Engineer: The target is bacterial large ribosomal subunit protein uL22: MLIKAETKFVHQSPQKLRVVADAVRGRSPQEATIFLKHLPHRGAKVILKVLKQAIANAVNNHNLNRDGLTFSSLQVNQGPTYKRSRAAARGRGHAIQKKTSHIKIILEAKDDQSTKSQARKTNKTNKNGSKS

The starting design is an 83-residue minibinder: EEEEEEEEEEEEELRPLTPEELELIEKNGPKASRIIWRLYRRYPDGSLRELRRRFRREFDKHGVPYKRFFWPILIVLLRLRRQ

Predicted complex (target, then binder):
């Protein structure tokens, strides 16, 4: 089961957000939450907010267990680029561009049944004690 | 035929942290963050080797899960500053 959260028009460059995203994409959502909490950067705060929203959607709307969630996707896409006014008529201008980003997180639940039976049938064969 | 406690260094990189380890890290996070900021400010262009030595000196007293968690945070901060 997939749970989505996204935010658009983030006023942070995609390059910086991707550095943060790459650092957490390989972690569990629980570990990523703590990682982003301890990373003092504006981009980390935004990604953390989106991640918390995705986790809350899973827990509140689908009654999923927080511990069973994994990342399916964490993408940072480029949004519109805003320009300041052009430089003066002549001479060297300072072009200033403000980049924006879109952040999309998709979590996957491994157990999508509401009540997972823990009745694992373990058929233990004979005690095997081969020792030297 | 015994060995090998020293292999633990290699395996630390490979295994994920447990929920108990993460809880311990969060409990001590504010102290670790102050140390990270101190190292970050003192070595803006220093050798990564020297930074790692100072990082180990600060965190060896606090246990293994701290090193596996906070070293990547410091590396990310350096990447965000330089590039």
């Amino acid at each position: 089961m997939l749970i989505k959260a996204e935010t658009k028009f983030v006023h942070q460059s995609p390059q910086k957000l991707r550095v943060v995203a790459d650092a957490v994409r390989g972690r569990s959502p629980q570990e990523a939450t703590i990682f982003l909490k301890h990373l003092p950067h504006r981009g980390a705060k935004v990604i953390l907010k989106v991640l918390k929203q995705a986790i809350a959607n899973a827990v509140n709307n689908h009654n999923l267990n927080r511990d069973g969630l994994t990342f399916s996707s964490l993408q940072v896409n480029q949004g519109p680029t805003y320009k300041r006014s052009r430089a003066a008529a002549r001479g060297r201008g300072h072009a200033i561009q403000k980049k924006t980003s879109h952040i999309k997180i998709i979590l996957e639940a491994k157990d999508d049944q509401s009540t997972k039976s823990q009745a694992r049938k373990t058929n233990k064969t004979n005690k095997n004690g081969s020792k030297s | 035929e015994e060995e090998e406690e020293e292999e633990e260094e290699e395996e630390e990189e490979l295994r994920p942290l447990t929920p108990e380890e993460l809880e311990l890290i969060e409990k001590n996070g504010p102290k670790a963050s102050r140390i990270i900021w101190r190292l970050y400010r003192r070595y803006p262009d220093g050798s990564l080797r020297e930074l790692r030595r100072r990082f180990r000196r600060e965190f060896d007293k606090h246990g293994v899960p701290y090193k596996r968690f906070f070293w990547p945070i410091l590396i990310v901060l350096l990447r965000l500053r330089r590039q």

Where do they meet?

Analyst: The structures and outcomes here are all computed predictions about the interface, not measurements. The binder's helix 4 lays F69, F70, I73, V76 and L77 across a largely nonpolar patch formed by target I34, F35, H38, L39 and P40, while its L80 sits among target K16, V19, V20 and H41. From binder helix 2, L22 meets target I34, W37 meets target P40, and E26 forms a salt bridge with target K37. The binder's loop residue L17 rests against target E31.

Engineer: Characterise the binding outcome of E26S, P72S and V76R together.

Analyst: Greatly impaired binding is predicted, with no reliable placement of the binder. Serine cannot keep the salt bridge to target K37, and arginine puts a charge where valine meets target L39. P72 only grazes target R27 and F35, so the other substitutions are likelier causes, though none is isolated.

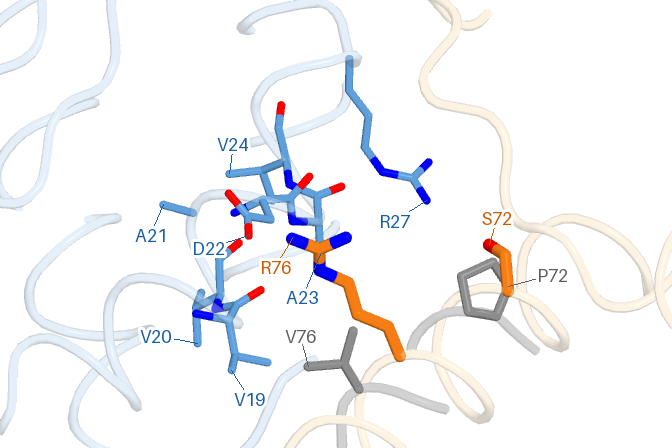
V76R and P72S, laid onto the earlier pose near target V20, A23 and R27, with old side chains gray, new ones orange and target residues blue. Only one of the repeated predictions is pictured each time, with dashes for its possible hydrogen bonds; the text goes by what most predictions agree on, which may be fewer bonds.

Engineer: Is the F69R, F70N mutant a stronger binder than the start, or a weaker one?

Analyst: A far weaker one, as modelled. The original rings cover target I34 and F35 from position 69, and target H38 from position 70. No dependable pose emerges, but charged and polar replacements plausibly cover that surface poorly.

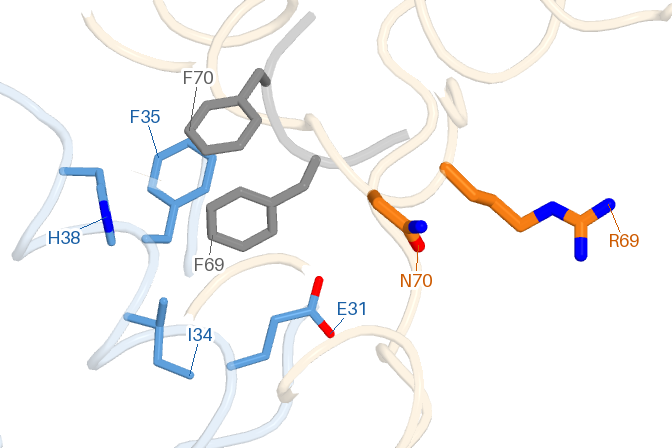
F69R and F70N, laid onto the earlier pose beside target E31, I34, F35 and H38.

Engineer: Is the effect of F70R with I73V on affinity positive, negative, or null?

Analyst: Strongly negative in the prediction, leaving the new contacts uncertain. I73 nestles among target F35, H38 and L39, and valine offers less to fill that space, while arginine replaces the ring lying against H38. Either could contribute.

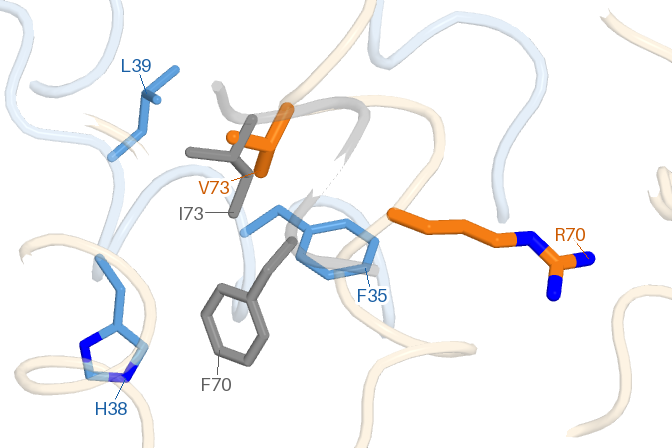
I73V and F70R with target F35, H38 and L39.

Engineer: What is the binding outcome of F69K with L77F?

Analyst: Severely impaired binding is expected, again without a trustworthy pose. Lysine brings charge to the ring's place on target I34 and F35, and phenylalanine may crowd the spot where leucine meets target L39 and P40.

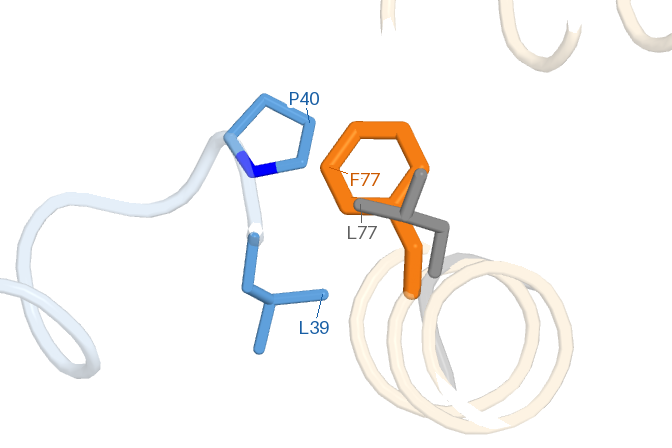
L77F with target L39 and P40.

Engineer: Does L80R alone make a stronger binder or a weaker one?

Analyst: A much weaker one, by prediction. Leucine lies against target V19 and V20, flanked by K16 and H41. The mutant has no convincing pose, probably because arginine's charge suits neither the valines nor the nearby lysine.

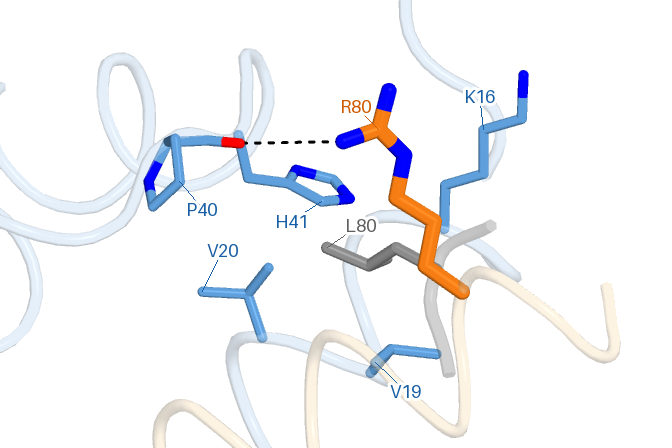
L80R with target K16, V19, V20, P40 and H41.

Engineer: Is W37V positive, negative, or null for affinity?

Analyst: About null, as computed. Valine touches target P40 just as tryptophan does, suggesting the large ring is dispensable. The starting sequence remains the working design.

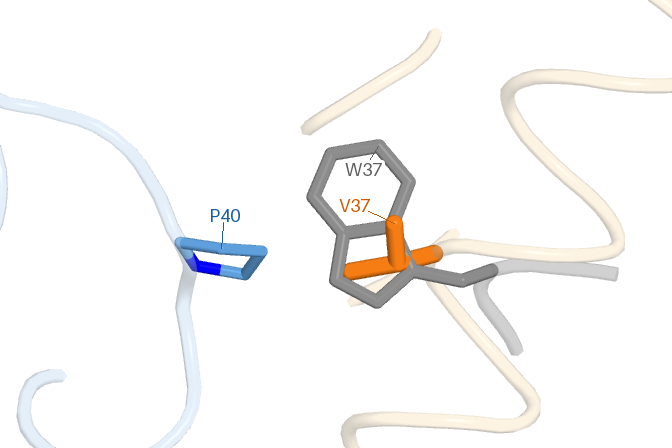
W37V with target P40.

Engineer: Characterise the outcome of E13M.

Analyst: Improved binding is predicted, and this becomes the working design. Neither residue at this helix 1 position keeps contact with the target. Elsewhere, binder L22 gains contact with target Q30 and binder F70 leaves target H38, but these shifts do not clearly explain the gain.

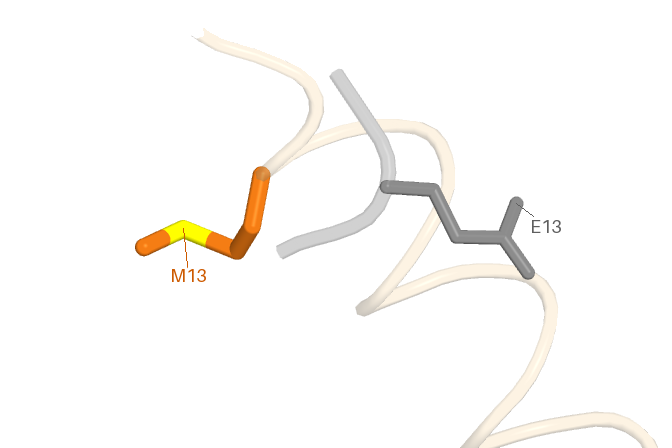
E13M, with the old binder laid onto the new pose and no target residue close enough to draw.

Engineer: Is the P30N, I73V, Q83R mutant stronger or weaker than the working design?

Analyst: Weaker, in the model. Valine at 73 keeps target F35 and L39 but loses H38. The binder's terminal Q83 rests on target K16 and V19, whereas arginine only brushes Q15 and K16. Binder position 30 skims target H38 either way, and V76 replaces P72 against target F35. Thinner packing at 73 and 83 may explain the loss.

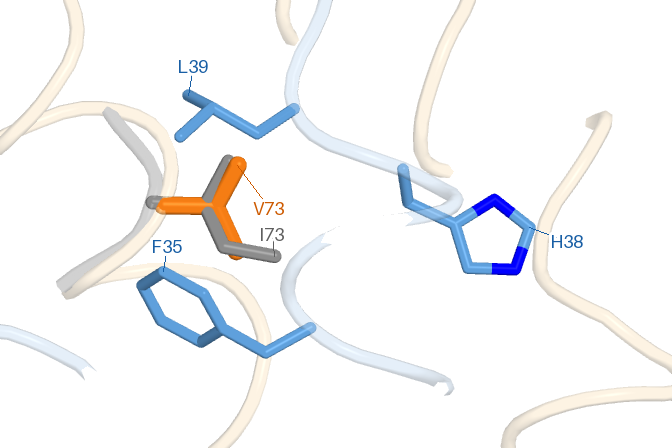
I73V with target F35, H38 and L39.

Engineer: Is the combined effect of P30E, W37E and L80I positive, negative, or null?

Analyst: Positive for predicted affinity, and all three enter the working design. Isoleucine preserves leucine's contacts with target K16, V19, V20 and H41. In binder helix 2, E30 stays at the fringe of target H38, and E37 has less contact with target P40 than tryptophan does. Binder V76 gains target F35. The glutamates might complement the target's basic side chains, but no substitution can be credited separately.

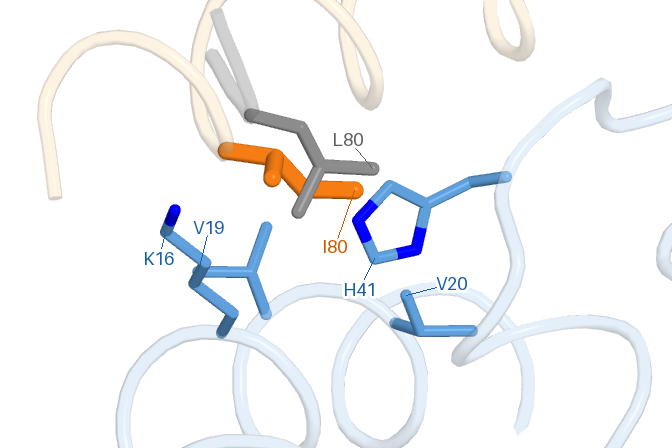
L80I with target K16, V19, V20 and H41.

Engineer: How does binding fare with L77H?

Analyst: It is predicted to be greatly impaired. Leucine covers target L39 and P40. Histidine stays on P40 and hydrogen-bonds to its backbone, but gives up L39. Binder Y40 also reaches target P40, and binder Q83 moves from target V19 to Q15. The new bond apparently cannot repay the lost nonpolar packing.

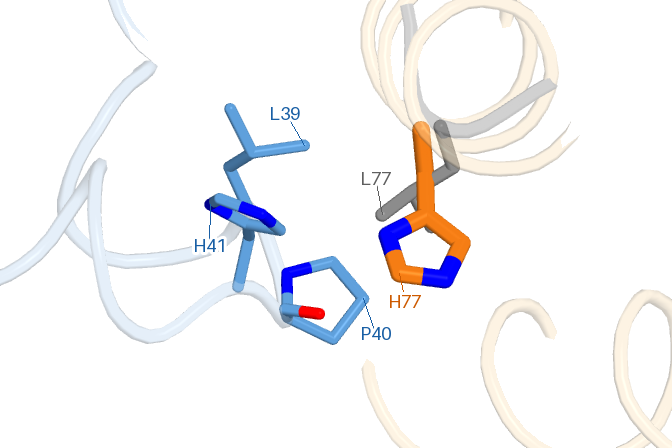
L77H with target L39, P40 and H41.

Engineer: Which describes the L14F, F69L, L78I mutant, stronger or weaker?

Analyst: Weaker, as predicted. Binder positions 14 and 78 have no lasting target contact before or after. Leucine at 69 still meets target I34 and F35, while binder I80 loses target V20. Leucine may cover the patch less fully than a ring, though indirect effects of the other substitutions remain possible.

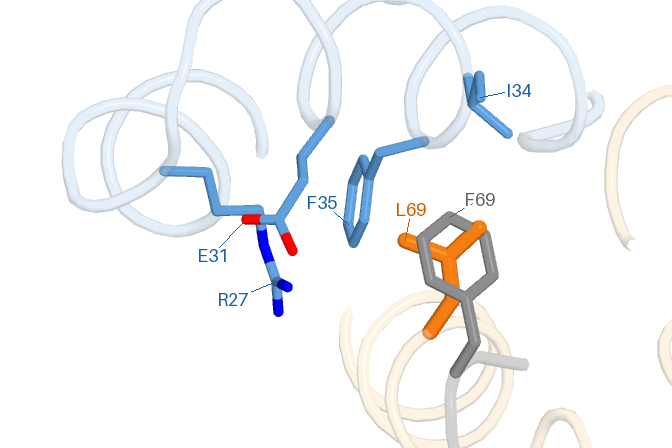
F69L with target R27, E31, I34 and F35.

Engineer: Is F69H with I73L positive, negative, or null?

Analyst: Strongly negative for computed affinity. Histidine loses phenylalanine's hold on target I34 and F35, whereas leucine at 73 retains target F35, H38 and L39. That points tentatively to the more polar ring at 69. The loss comes despite binder I25 reaching target I34 and H38, and a new backbone hydrogen bond from binder L17 to target E31.

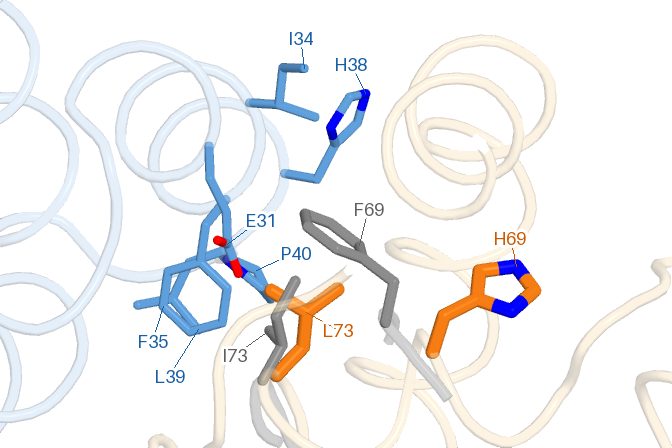
I73L and F69H with target I34, F35, H38 and L39.

Engineer: Characterise E37M, P72D and L77F together.

Analyst: Impaired binding is expected. Methionine sits more fully on target P40 than glutamate, aspartate keeps target F35 and adds a salt bridge to R27, and phenylalanine retains target L39 and P40. Binder V76 also gains target A23. These contacts do not explain the decline; partly burying aspartate or accommodating the larger ring may carry a cost.

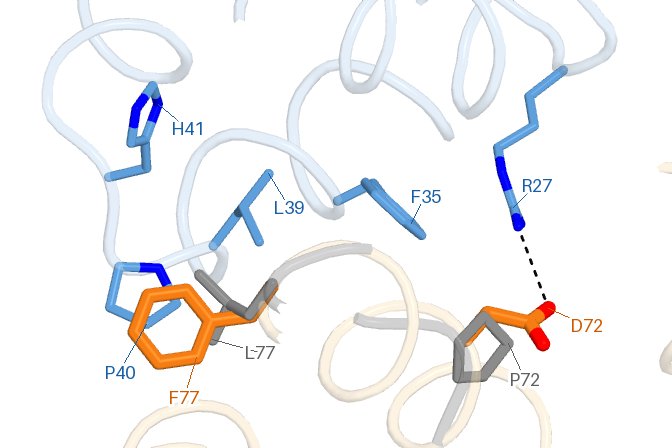
L77F and P72D with target R27, F35, L39, P40 and H41.

Engineer: Is the L22H mutant a stronger binder or a weaker one?

Analyst: A weaker one, in the prediction. Leucine lies against target E31 and I34, and histidine keeps I34 but trades E31 for Q30. Binder L17 gains its backbone bond to target E31, and binder Q83 reaches target Q15. Histidine is probably a poorer partner for the hydrocarbon side chain of I34.

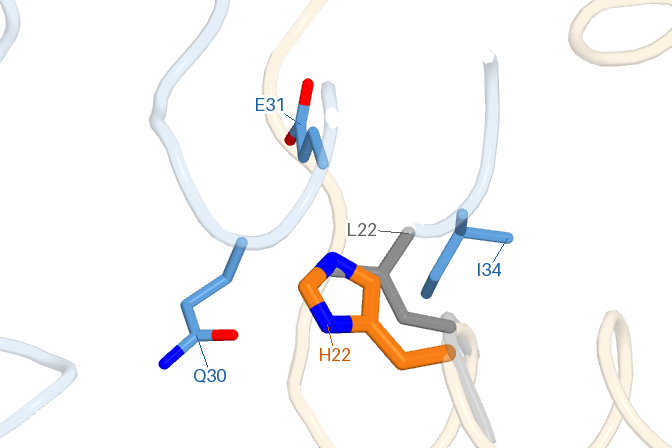
L22H with target Q30, E31 and I34.

Engineer: Is the effect of L22H, E37R and I73R positive, negative, or null?

Analyst: Strongly negative for modelled affinity. Binder H22 keeps target I34 but loses E31, R37 settles onto target P40, and L17 again bonds to target E31. R73 retains isoleucine's neighbours and hydrogen-bonds to the target backbone at I34, F35 and H38. The drop exceeds that of L22H alone, plausibly because a charge is buried at 73, although E37R may contribute.

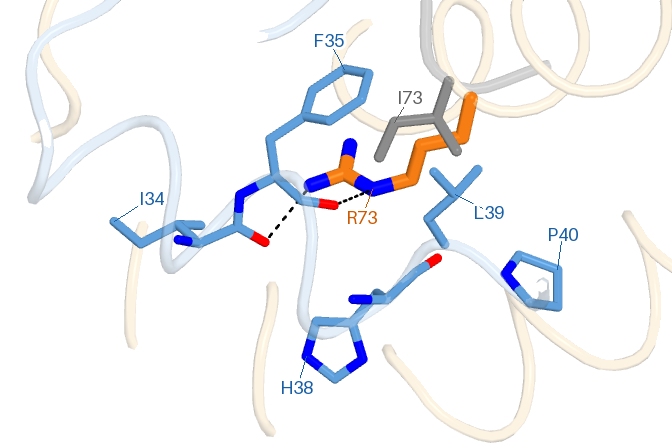
I73R with target I34, F35, H38, L39 and P40.

Engineer: What is the binding outcome of I73M with L78I?

Analyst: Improved binding is predicted, and both join the working design. Methionine keeps isoleucine's contacts with target F35, H38 and L39, and its flexible, nonpolar chain may fit them better. Position 78 still has no persistent target contact, but an indirect contribution is possible. Binder V76 loses target F35, and binder I80 loses target V20. The L17 backbone bond to target E31 appears too, though losing mutants also have it.

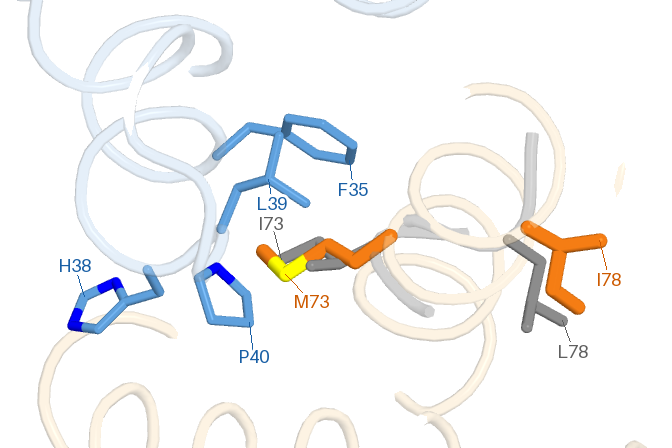
I73M and L78I with target F35, H38, L39 and P40.

Engineer: Which design is best overall?

Analyst: The one carrying E13M, P30E, W37E, I73M, L78I and L80I. It is predicted to bind far better than the start, with a confidently modelled interface. Its sequence is: EEEEEEEEEEEEMLRPLTPEELELIEKNGEKASRIIERLYRRYPDGSLRELRRRFRREFDKHGVPYKRFFWPMLIVLIRIRRQ

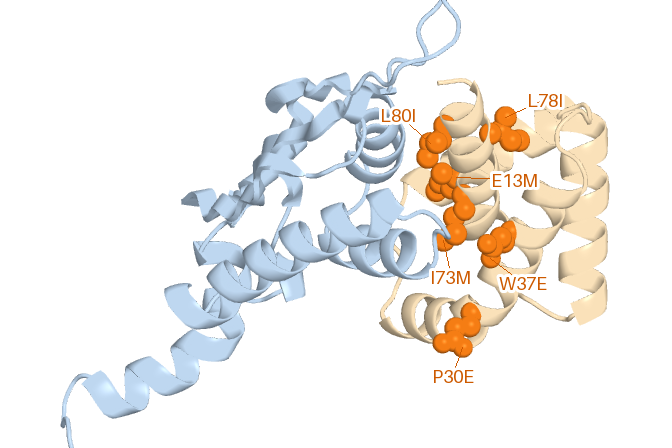
The final complex, with the target pale blue, the binder pale orange and side chains that differ from the start as orange spheres.

Engineer: What does this target want from a binder?

Analyst: The predictions favor a nonpolar face on helix 4. That means phenylalanine at 69 against target I34 and F35, methionine or isoleucine at 73 among target F35, H38 and L39, valine at 76 against target V20 and L39, leucine at 77 on target L39 and P40, and isoleucine or leucine at 80 beside target K16, V19 and H41.

Around that face, they favor leucine over histidine at binder position 22, while position 37 tolerates varied side chains. The best design also keeps binder E26 paired with target K37, and has hydrogen bonds from binder L17 to target E31 and from binder S33 to the backbone of target H38, though none of these is tested alone.

The predictions disfavor charged or polar residues on the central face, most clearly at 77 and 80, and in combined mutants at 69, 73 and 76. Here, an extra hydrogen bond or salt bridge appears to be a poor substitute for well-fitted nonpolar packing.